Review of a minibinder design against ROS kinase

The starting design was a 75-residue minibinder that laid two helices across a mostly helical surface of its target, a Rhizoctonia solani sequence annotated as proto-oncogene tyrosine-protein kinase ROS. All structures and binding effects described here were computed, and none was measured.

Target sequence: MDQSIRWAAPELLEGREAPTDKGDIYSLGMTILEVLTGSQPYAGIDALTALENIISGKLPERPEKYLPSGSKPADLLWSLLNDCWAYDPQQRPAAAKVQDKLGSLVAKFTQEFSAGV

Starting binder sequence: DDEDEEEEDFLKMIRKMIKRLSKKIKRFEKEIEENDDDDDPEKKHYKRFLKILKYLMPLLMELYKFVKKLLKKKQ

This is the structural model for those sequences.
Amino acid sequence: MDQSIRWAAPELLEGREAPTDKGDIYSLGMTILEVLTGSQPYAGIDALTALENIISGKLPERPEKYLPSGSKPADLLWSLLNDCWAYDPQQRPAAAKVQDKLGSLVAKFTQEFSAGV
Amino acid sequence: DDEDEEEEDFLKMIRKMIKRLSKKIKRFEKEIEENDDDDDPEKKHYKRFLKILKYLMPLLMELYKFVKKLLKKKQ
């Protein structure tokens, strides 16, 4: 997968592991971030610095415009993304769990707008 | 009021997310279609990504419809 360094898990970039399901989960988290913000991961940061951030485990900044702190569904989505970006591949959720959580989060956003609370 | 403006901004954000997601899905579908080797690890990666992205799309569309309906009722 040759999309860009910015979506790749650290173990893949360091050559420690071949592509795996857990590396795909990391990249999925970056893709979700891209969909939310309309920008590549580490927007405004040059490619070499972004590479250094990934390898050292420094994650993207939380996009407060799209995921404001204090919003319960936004906090949960940000937490899910951070789980996808766990430095240890074994700590990342399986694809089915990610799908399940995304469905639950969208339902919570819908409930928030419906209740007006 | 401020609540109405926030809901309109949220609606615009969802619309942009749907558009971006649609483009990503189309790109991945093209990559899968152009690769005839079903055992290629890269093709398998695109298939896994596509499954999750296609799951997310109808969720965003339903959320968009709901918020749009809500704004209509509030005028």

On the binder's first helix, Phe10 lay against target Phe109 and Phe113, while Met17, Arg20 and Leu21 gathered around target Val35. The second helix ran from a polar end, where His45 and Arg48 met target Asp24, past target Leu28 and Val106 to target Phe113. Each candidate was made from the best design so far, called the template.

With Lys24Ser and Phe49Tyr applied, predicted binding was reduced. Binder Lys24 had formed a salt bridge with target Glu34, and Phe49 had rested on target Ser27 and Leu28. The candidate could not be placed reliably, so either the lost charge pair or the added hydroxyl may have been responsible.

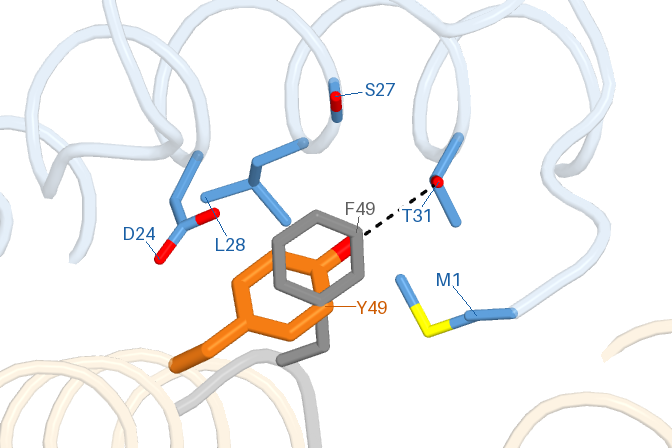
Phe49Tyr near target Asp24, Ser27, Leu28 and Thr31, with the old side chain in gray, the new one in orange and target residues in blue. Here and below, any dashes link polar atoms that lie close in one sampled model; the description keeps to bonds found in a majority of the models.

Val67Ala with Leu70Phe moved predicted binding in neither direction. Both second-helix positions touched target Phe113 before and after. They may tolerate a range of nonpolar sizes, or the larger side chain may have offset the smaller.

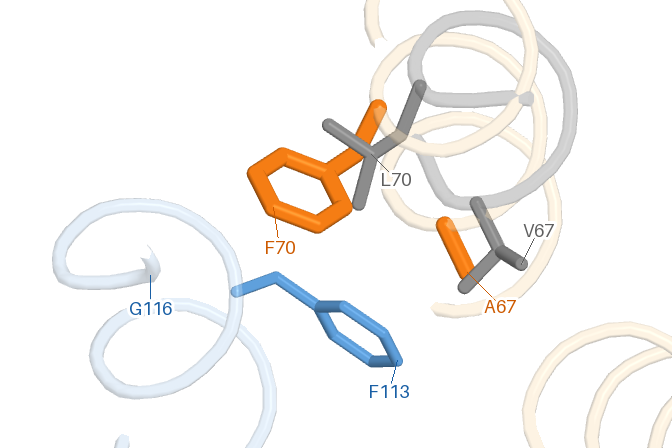
Val67Ala and Leu70Phe beside target Phe113 and Gly116.

Introduced into the template, Arg48Phe and Val67Ser produced no net change in modelled binding. Binder position 48 traded salt bridges with target Asp21 and Asp24 for ring contacts with target Asp24, Ile25 and Ala95, while Ser67 only grazed target Phe113. New packing may have compensated for the lost charge pairs, although contacts also shifted elsewhere.

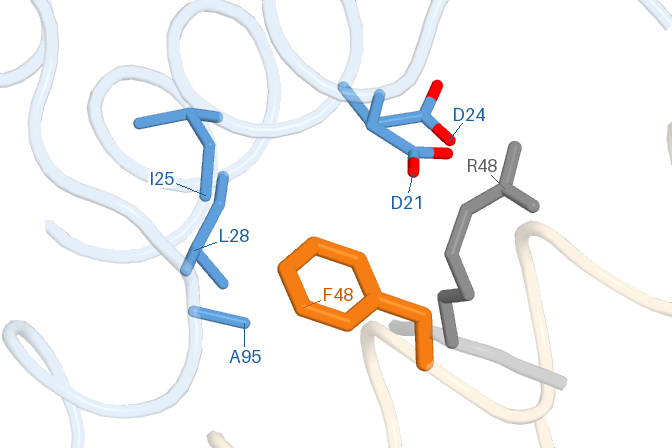
Arg48Phe among target Asp21, Asp24, Ile25 and Ala95.

For the Ile52Thr candidate, predicted affinity stayed level. This second-helix residue lost target Ala95 but kept target Leu28. Threonine is branched like isoleucine and retains a methyl group, which apparently sufficed.

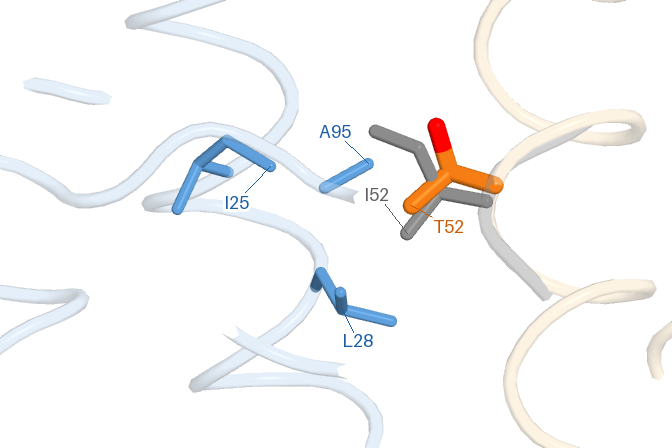
Ile52Thr near target Ile25, Leu28 and Ala95, with the old binder laid onto the new pose.

With Met17Ala applied, computed binding was maintained. Alanine still reached target Val35 from the first helix but no longer met target Leu36, suggesting that methionine's length added little.

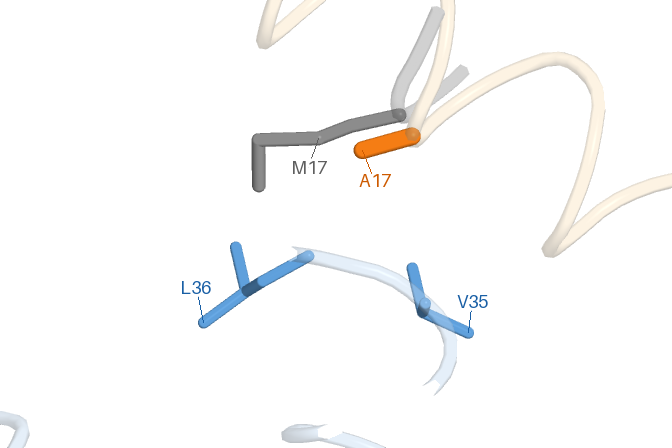
Met17Ala beside target Val35 and Leu36.

For Glu42Lys with Ile52Gly, the predicted direction of binding was downward, and no dependable pose emerged. Binder Glu42 had made no steady contact, whereas Ile52 had covered target Leu28 and Ala95. Glycine removes the side chain and tends to loosen helices, making it the likelier cause, though it was not tested alone.

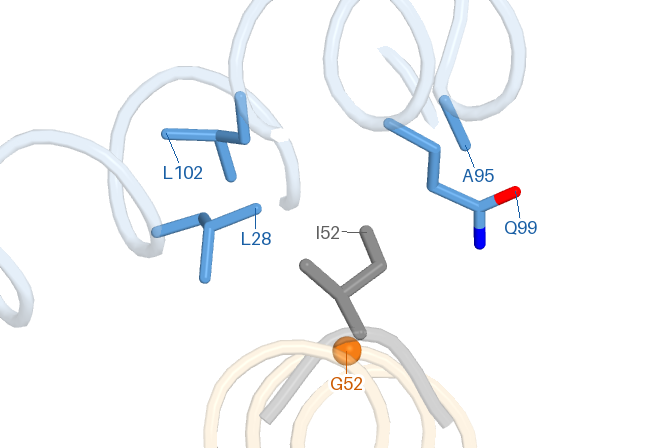
Ile52Gly with target Leu28, Ala95, Gln99 and Leu102.

Met17Val and Tyr55Gln together produced no net change in expected binding. Binder Val17 kept both target Val35 and Leu36, and Gln55 lay against target Gln99 as tyrosine had. Neither position seemed to need its original bulk, and the starting design remained the template.

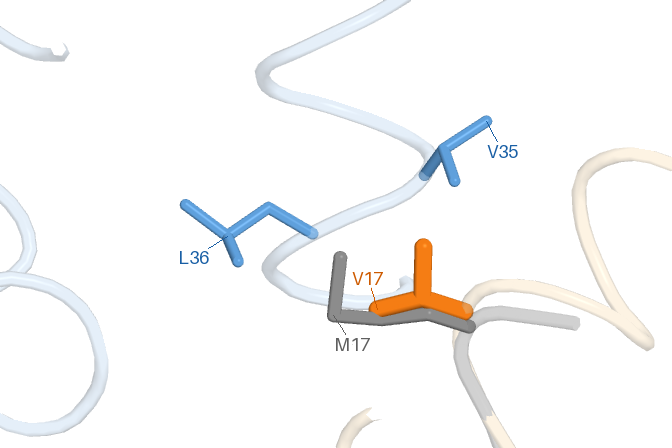
Met17Val beside target Val35 and Leu36.

For Val67Met, predicted affinity rose, and this candidate became the template. The residue's partner was still target Phe113, so no new contact explains the gain. A long, flexible, sulfur-bearing side chain may fit an aromatic ring more closely than valine, or than the short alanine and serine tried earlier.

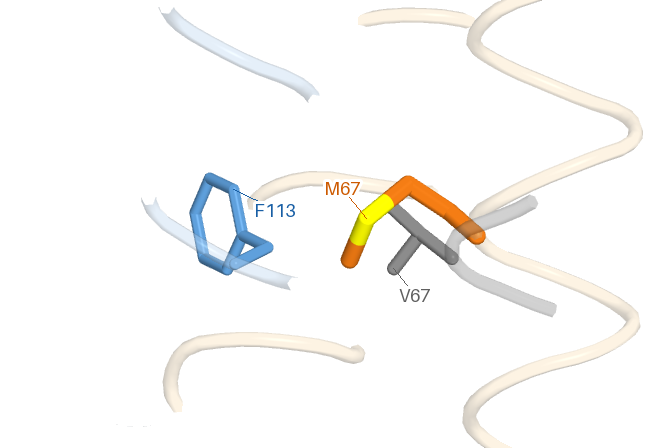
Val67Met beside target Phe113.

With Phe49Glu and Phe66Lys applied, predicted binding was greatly enhanced, and both were carried forward. Binder Glu49 gave up the ring's contacts with target Met1 and Asp24 but stayed against target Ser27 and Leu28, adding hydrogen bonds to the Leu28 backbone and to target Thr31. Farther along the second helix, Lys66 kept target Thr110 and lost Ser114, and elsewhere binder Pro41 gained target Pro19. Both rings had faced partly polar surfaces, which may suit polar side chains better, but the credit cannot be divided between the substitutions.

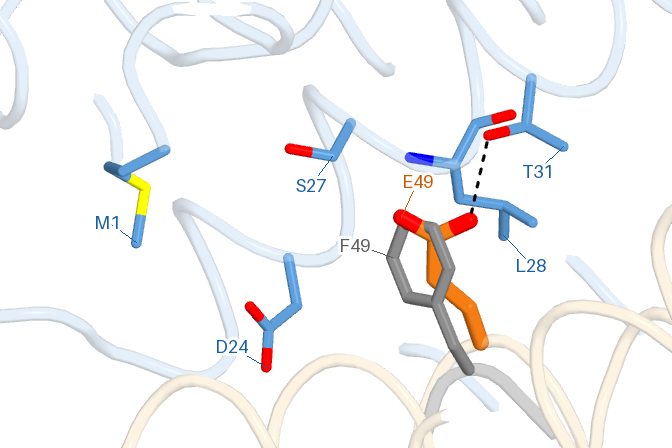
Phe49Glu among target Asp24, Ser27, Leu28 and Thr31.

Leu59Gln left predicted binding about where it was and was not kept. Glutamine met target Val106 from the middle of the second helix as leucine had, perhaps through the nonpolar stem of its side chain.

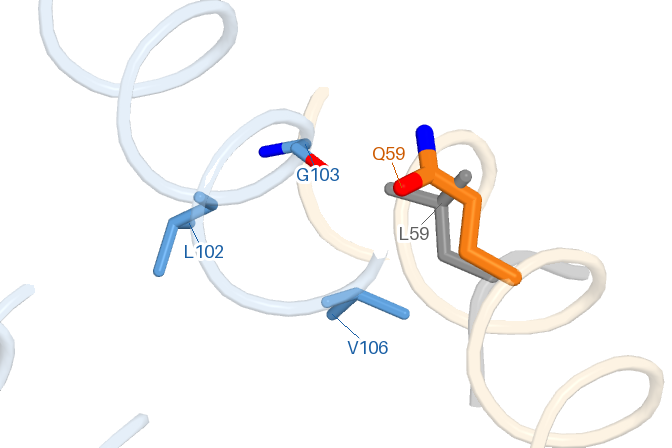
Leu59Gln near target Leu102, Gly103 and Val106.

Introduced into the template, Glu7Ile and Tyr55Val produced a gain in modelled binding, and both were retained. Binder Glu7 had no steady partner in that template, whereas Ile7 reached target Phe113, plausibly giving the ring more nonpolar cover. Val55 lost tyrosine's hydrogen bond to the backbone of target Gln99 and its contact with target Gly103, but still touched Gln99. Nearby, binder Leu59 gained target Leu102 and Gly103, and binder Glu62 gained target Val106. The smaller valine may have let the helix settle closer, though neither substitution was isolated.

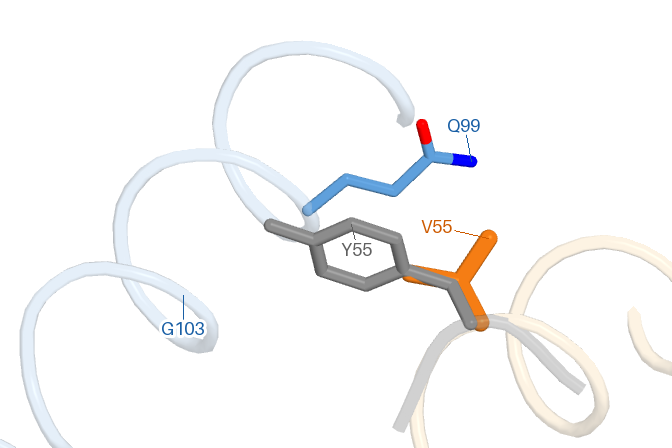
Tyr55Val beside target Gln99 and Gly103.

For the Arg20Asp candidate, predicted affinity fell sharply, and its placement became uncertain. Binder Arg20 had hydrogen-bonded to the backbone of target Val35 and Leu36 and lain against target Gly38, where a helix ends. Such ends expose carbonyl oxygens that suit a long, positive donor. Aspartate is short and negative, and probably could not serve them.

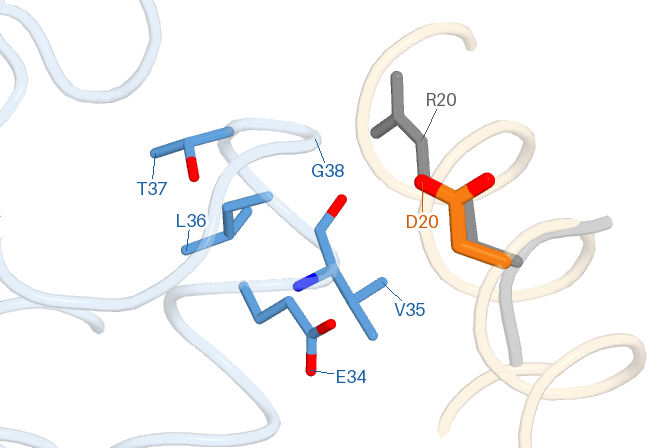
Arg20Asp near target Glu34, Val35, Leu36, Thr37 and Gly38.

With Phe10Leu applied, computed binding was greatly reduced. The binder's ring had spanned target Phe109 and Phe113, whereas leucine reached only Phe113. Binder Pro41 and Glu62 also lost contacts. Nonpolar character alone seemed insufficient here.

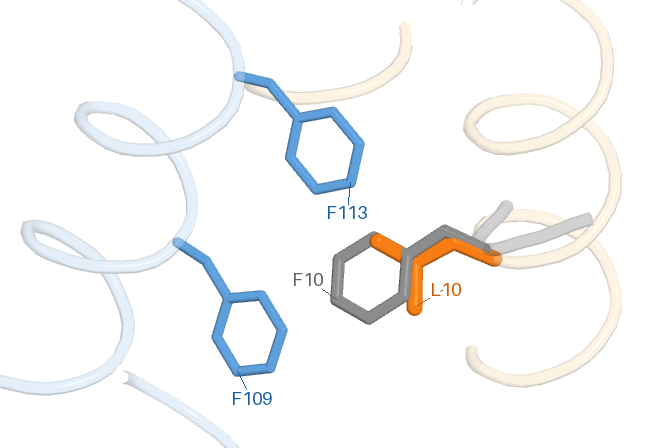
Phe10Leu beside target Phe109 and Phe113.

Leu63Met sent predicted binding steeply downward. This second-helix residue kept target Val106 but lost target Phe109. The hydrogen bond from binder Glu49 to target Thr31 also disappeared, as did contacts made by binder Ile52 and Glu62. Leucine's branched shape may help seat the whole helix.

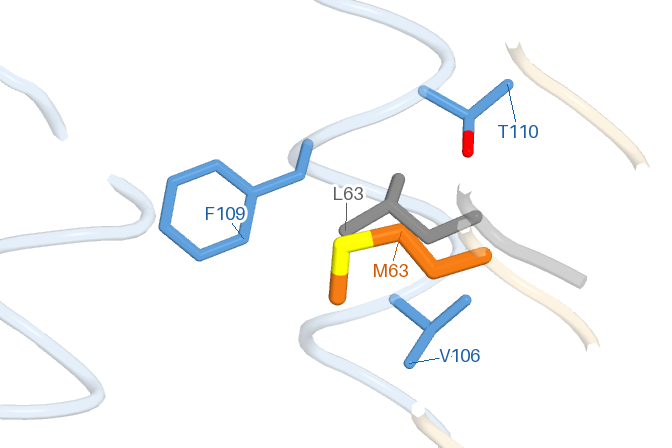
Leu63Met among target Val106, Phe109 and Thr110.

Introduced together, Ile52Glu and Leu56Ser produced a large loss in expected binding, with no reliable pose. Binder Ile52 had touched target Leu28, Ala95 and Gln99, while Leu56 had only brushed target Ile32 and Leu102. A charge in this largely nonpolar patch was probably costly, but serine could also have weakened the binder's own core.

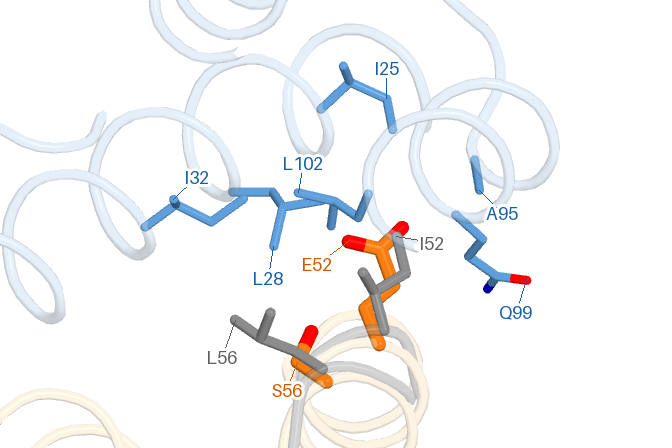
Ile52Glu and Leu56Ser near target Leu28, Ile32, Ala95 and Leu102, with the candidate laid onto the earlier design's pose.

For Ile52Leu, predicted affinity rose, and the substitution joined the template. Leucine kept only target Leu28, while binder Glu3 gained target Gly116 and binder Met13 gained target Leu36. However, binder Glu49 lost its bond to target Thr31 and sat near the like charge of target Asp24, and binder Leu63 lost target Phe109. These mixed changes do not explain the gain, and they suggest that the same two losses were not the whole story for Leu63Met.

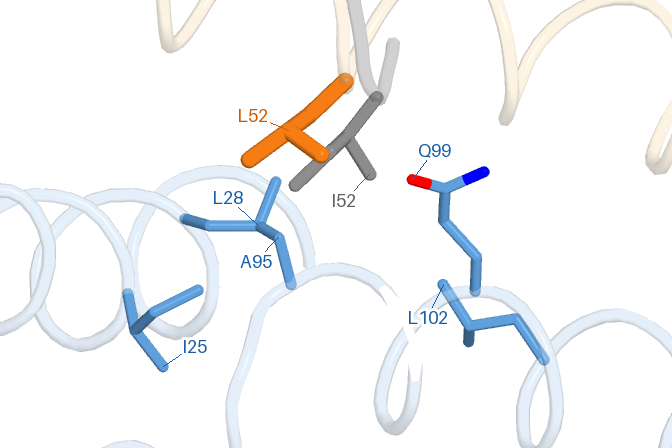
Ile52Leu with target Ile25, Leu28, Ala95 and Gln99.

With Glu6Lys applied, predicted binding was maintained, and the template stayed unchanged. Either side chain merely skimmed target Phe113 from the first helix, so charge probably mattered little at this edge. Contacts from binder Glu3 to target Gly116 and binder Lys74 to target Val117 vanished without evident cost.

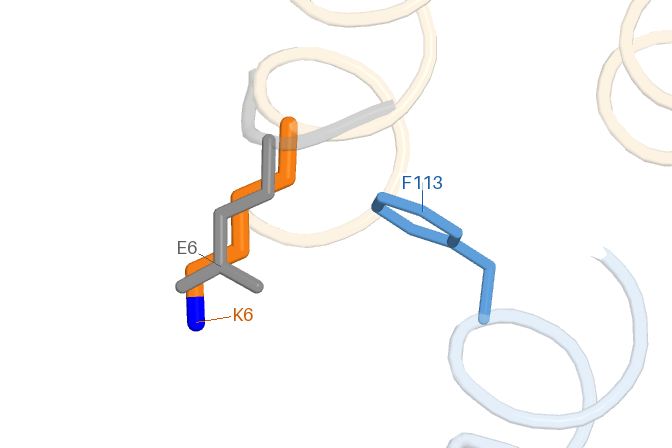
Glu6Lys near target Phe113.

For Leu21Val, the modelled direction of binding was downward. Both side chains touched target Val35, and the only contact lost, from binder Glu3, had just appeared dispensable. The contacts leave the result unexplained, though the shorter valine may fit less snugly and favors helices less.

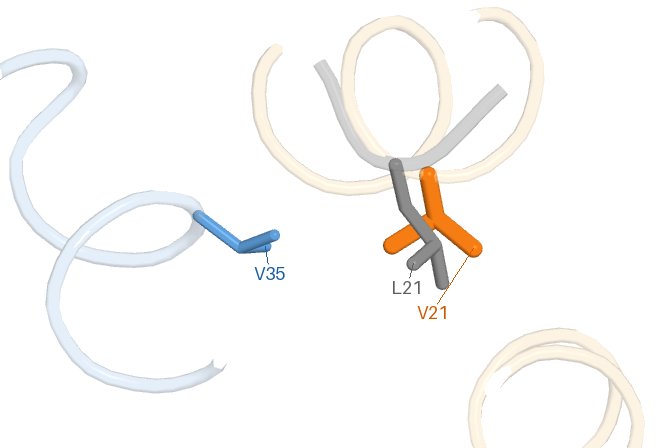
Leu21Val beside target Val35.

Introduced into the template, Phe10Met produced a loss in predicted binding. Like leucine before it, methionine kept target Phe113 but lost target Phe109, and binder Glu3, Met67 and Lys74 also shed contacts. Both results point to a need for a ring broad enough to bridge the target's two phenylalanines.

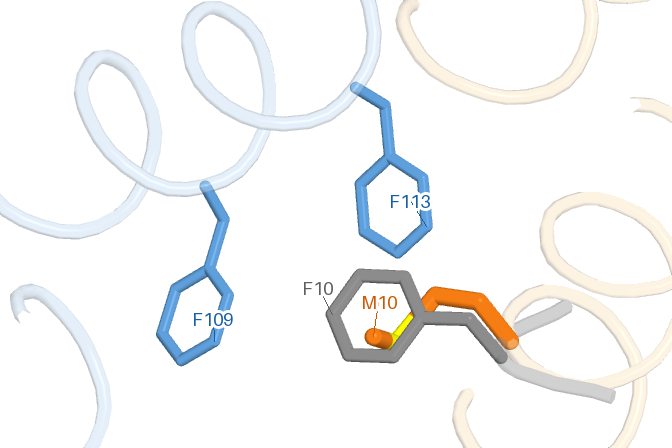
Phe10Met beside target Phe109 and Phe113.

The best design overall was the Ile52Leu candidate, which also carried Glu7Ile, Phe49Glu, Tyr55Val, Phe66Lys and Val67Met. Its predicted binding was far better than that of the starting design, and its interface was modelled with confidence.

Final binder sequence: DDEDEEIEDFLKMIRKMIKRLSKKIKRFEKEIEENDDDDDPEKKHYKRELKLLKVLMPLLMELYKKMKKLLKKKQ

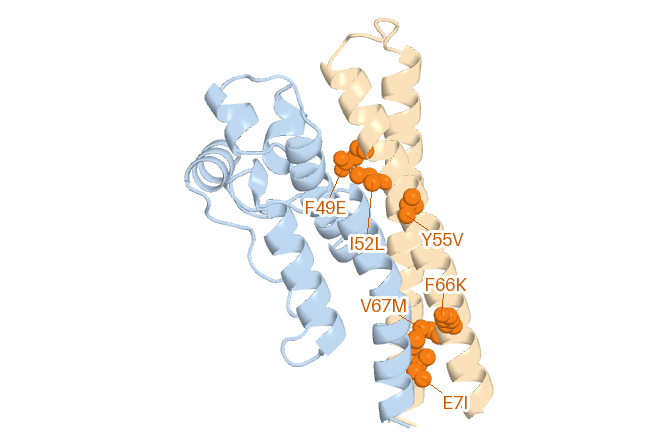
The final complex, with the target in pale blue, the binder in pale orange and side chains that differ from the start as orange spheres.

The predictions favor a binder that bridges target Phe109 and Phe113 with phenylalanine at position 10 and adds nonpolar cover around Phe113, with methionine at 67 and possibly isoleucine at 7. They favor arginine at binder position 20 for the backbone of target Val35 and Leu36, and leucines at 21, 52 and 63 against target Val35, Leu28 and Val106 respectively. Binder Glu49 and Lys66 are supported only as a pair, as are Ile7 and Val55, and Lys24 seems worth keeping opposite target Glu34. Binder positions 6, 17 and 59 tolerated the substitutions tried, as did 48 and 70 in paired changes. The predictions argue against an acid at 20, a nonaromatic residue at 10 and, less certainly, glycine or glutamate at 52. Even conservative replacements of the binder's leucines, by valine at 21 or methionine at 63, were predicted to weaken binding.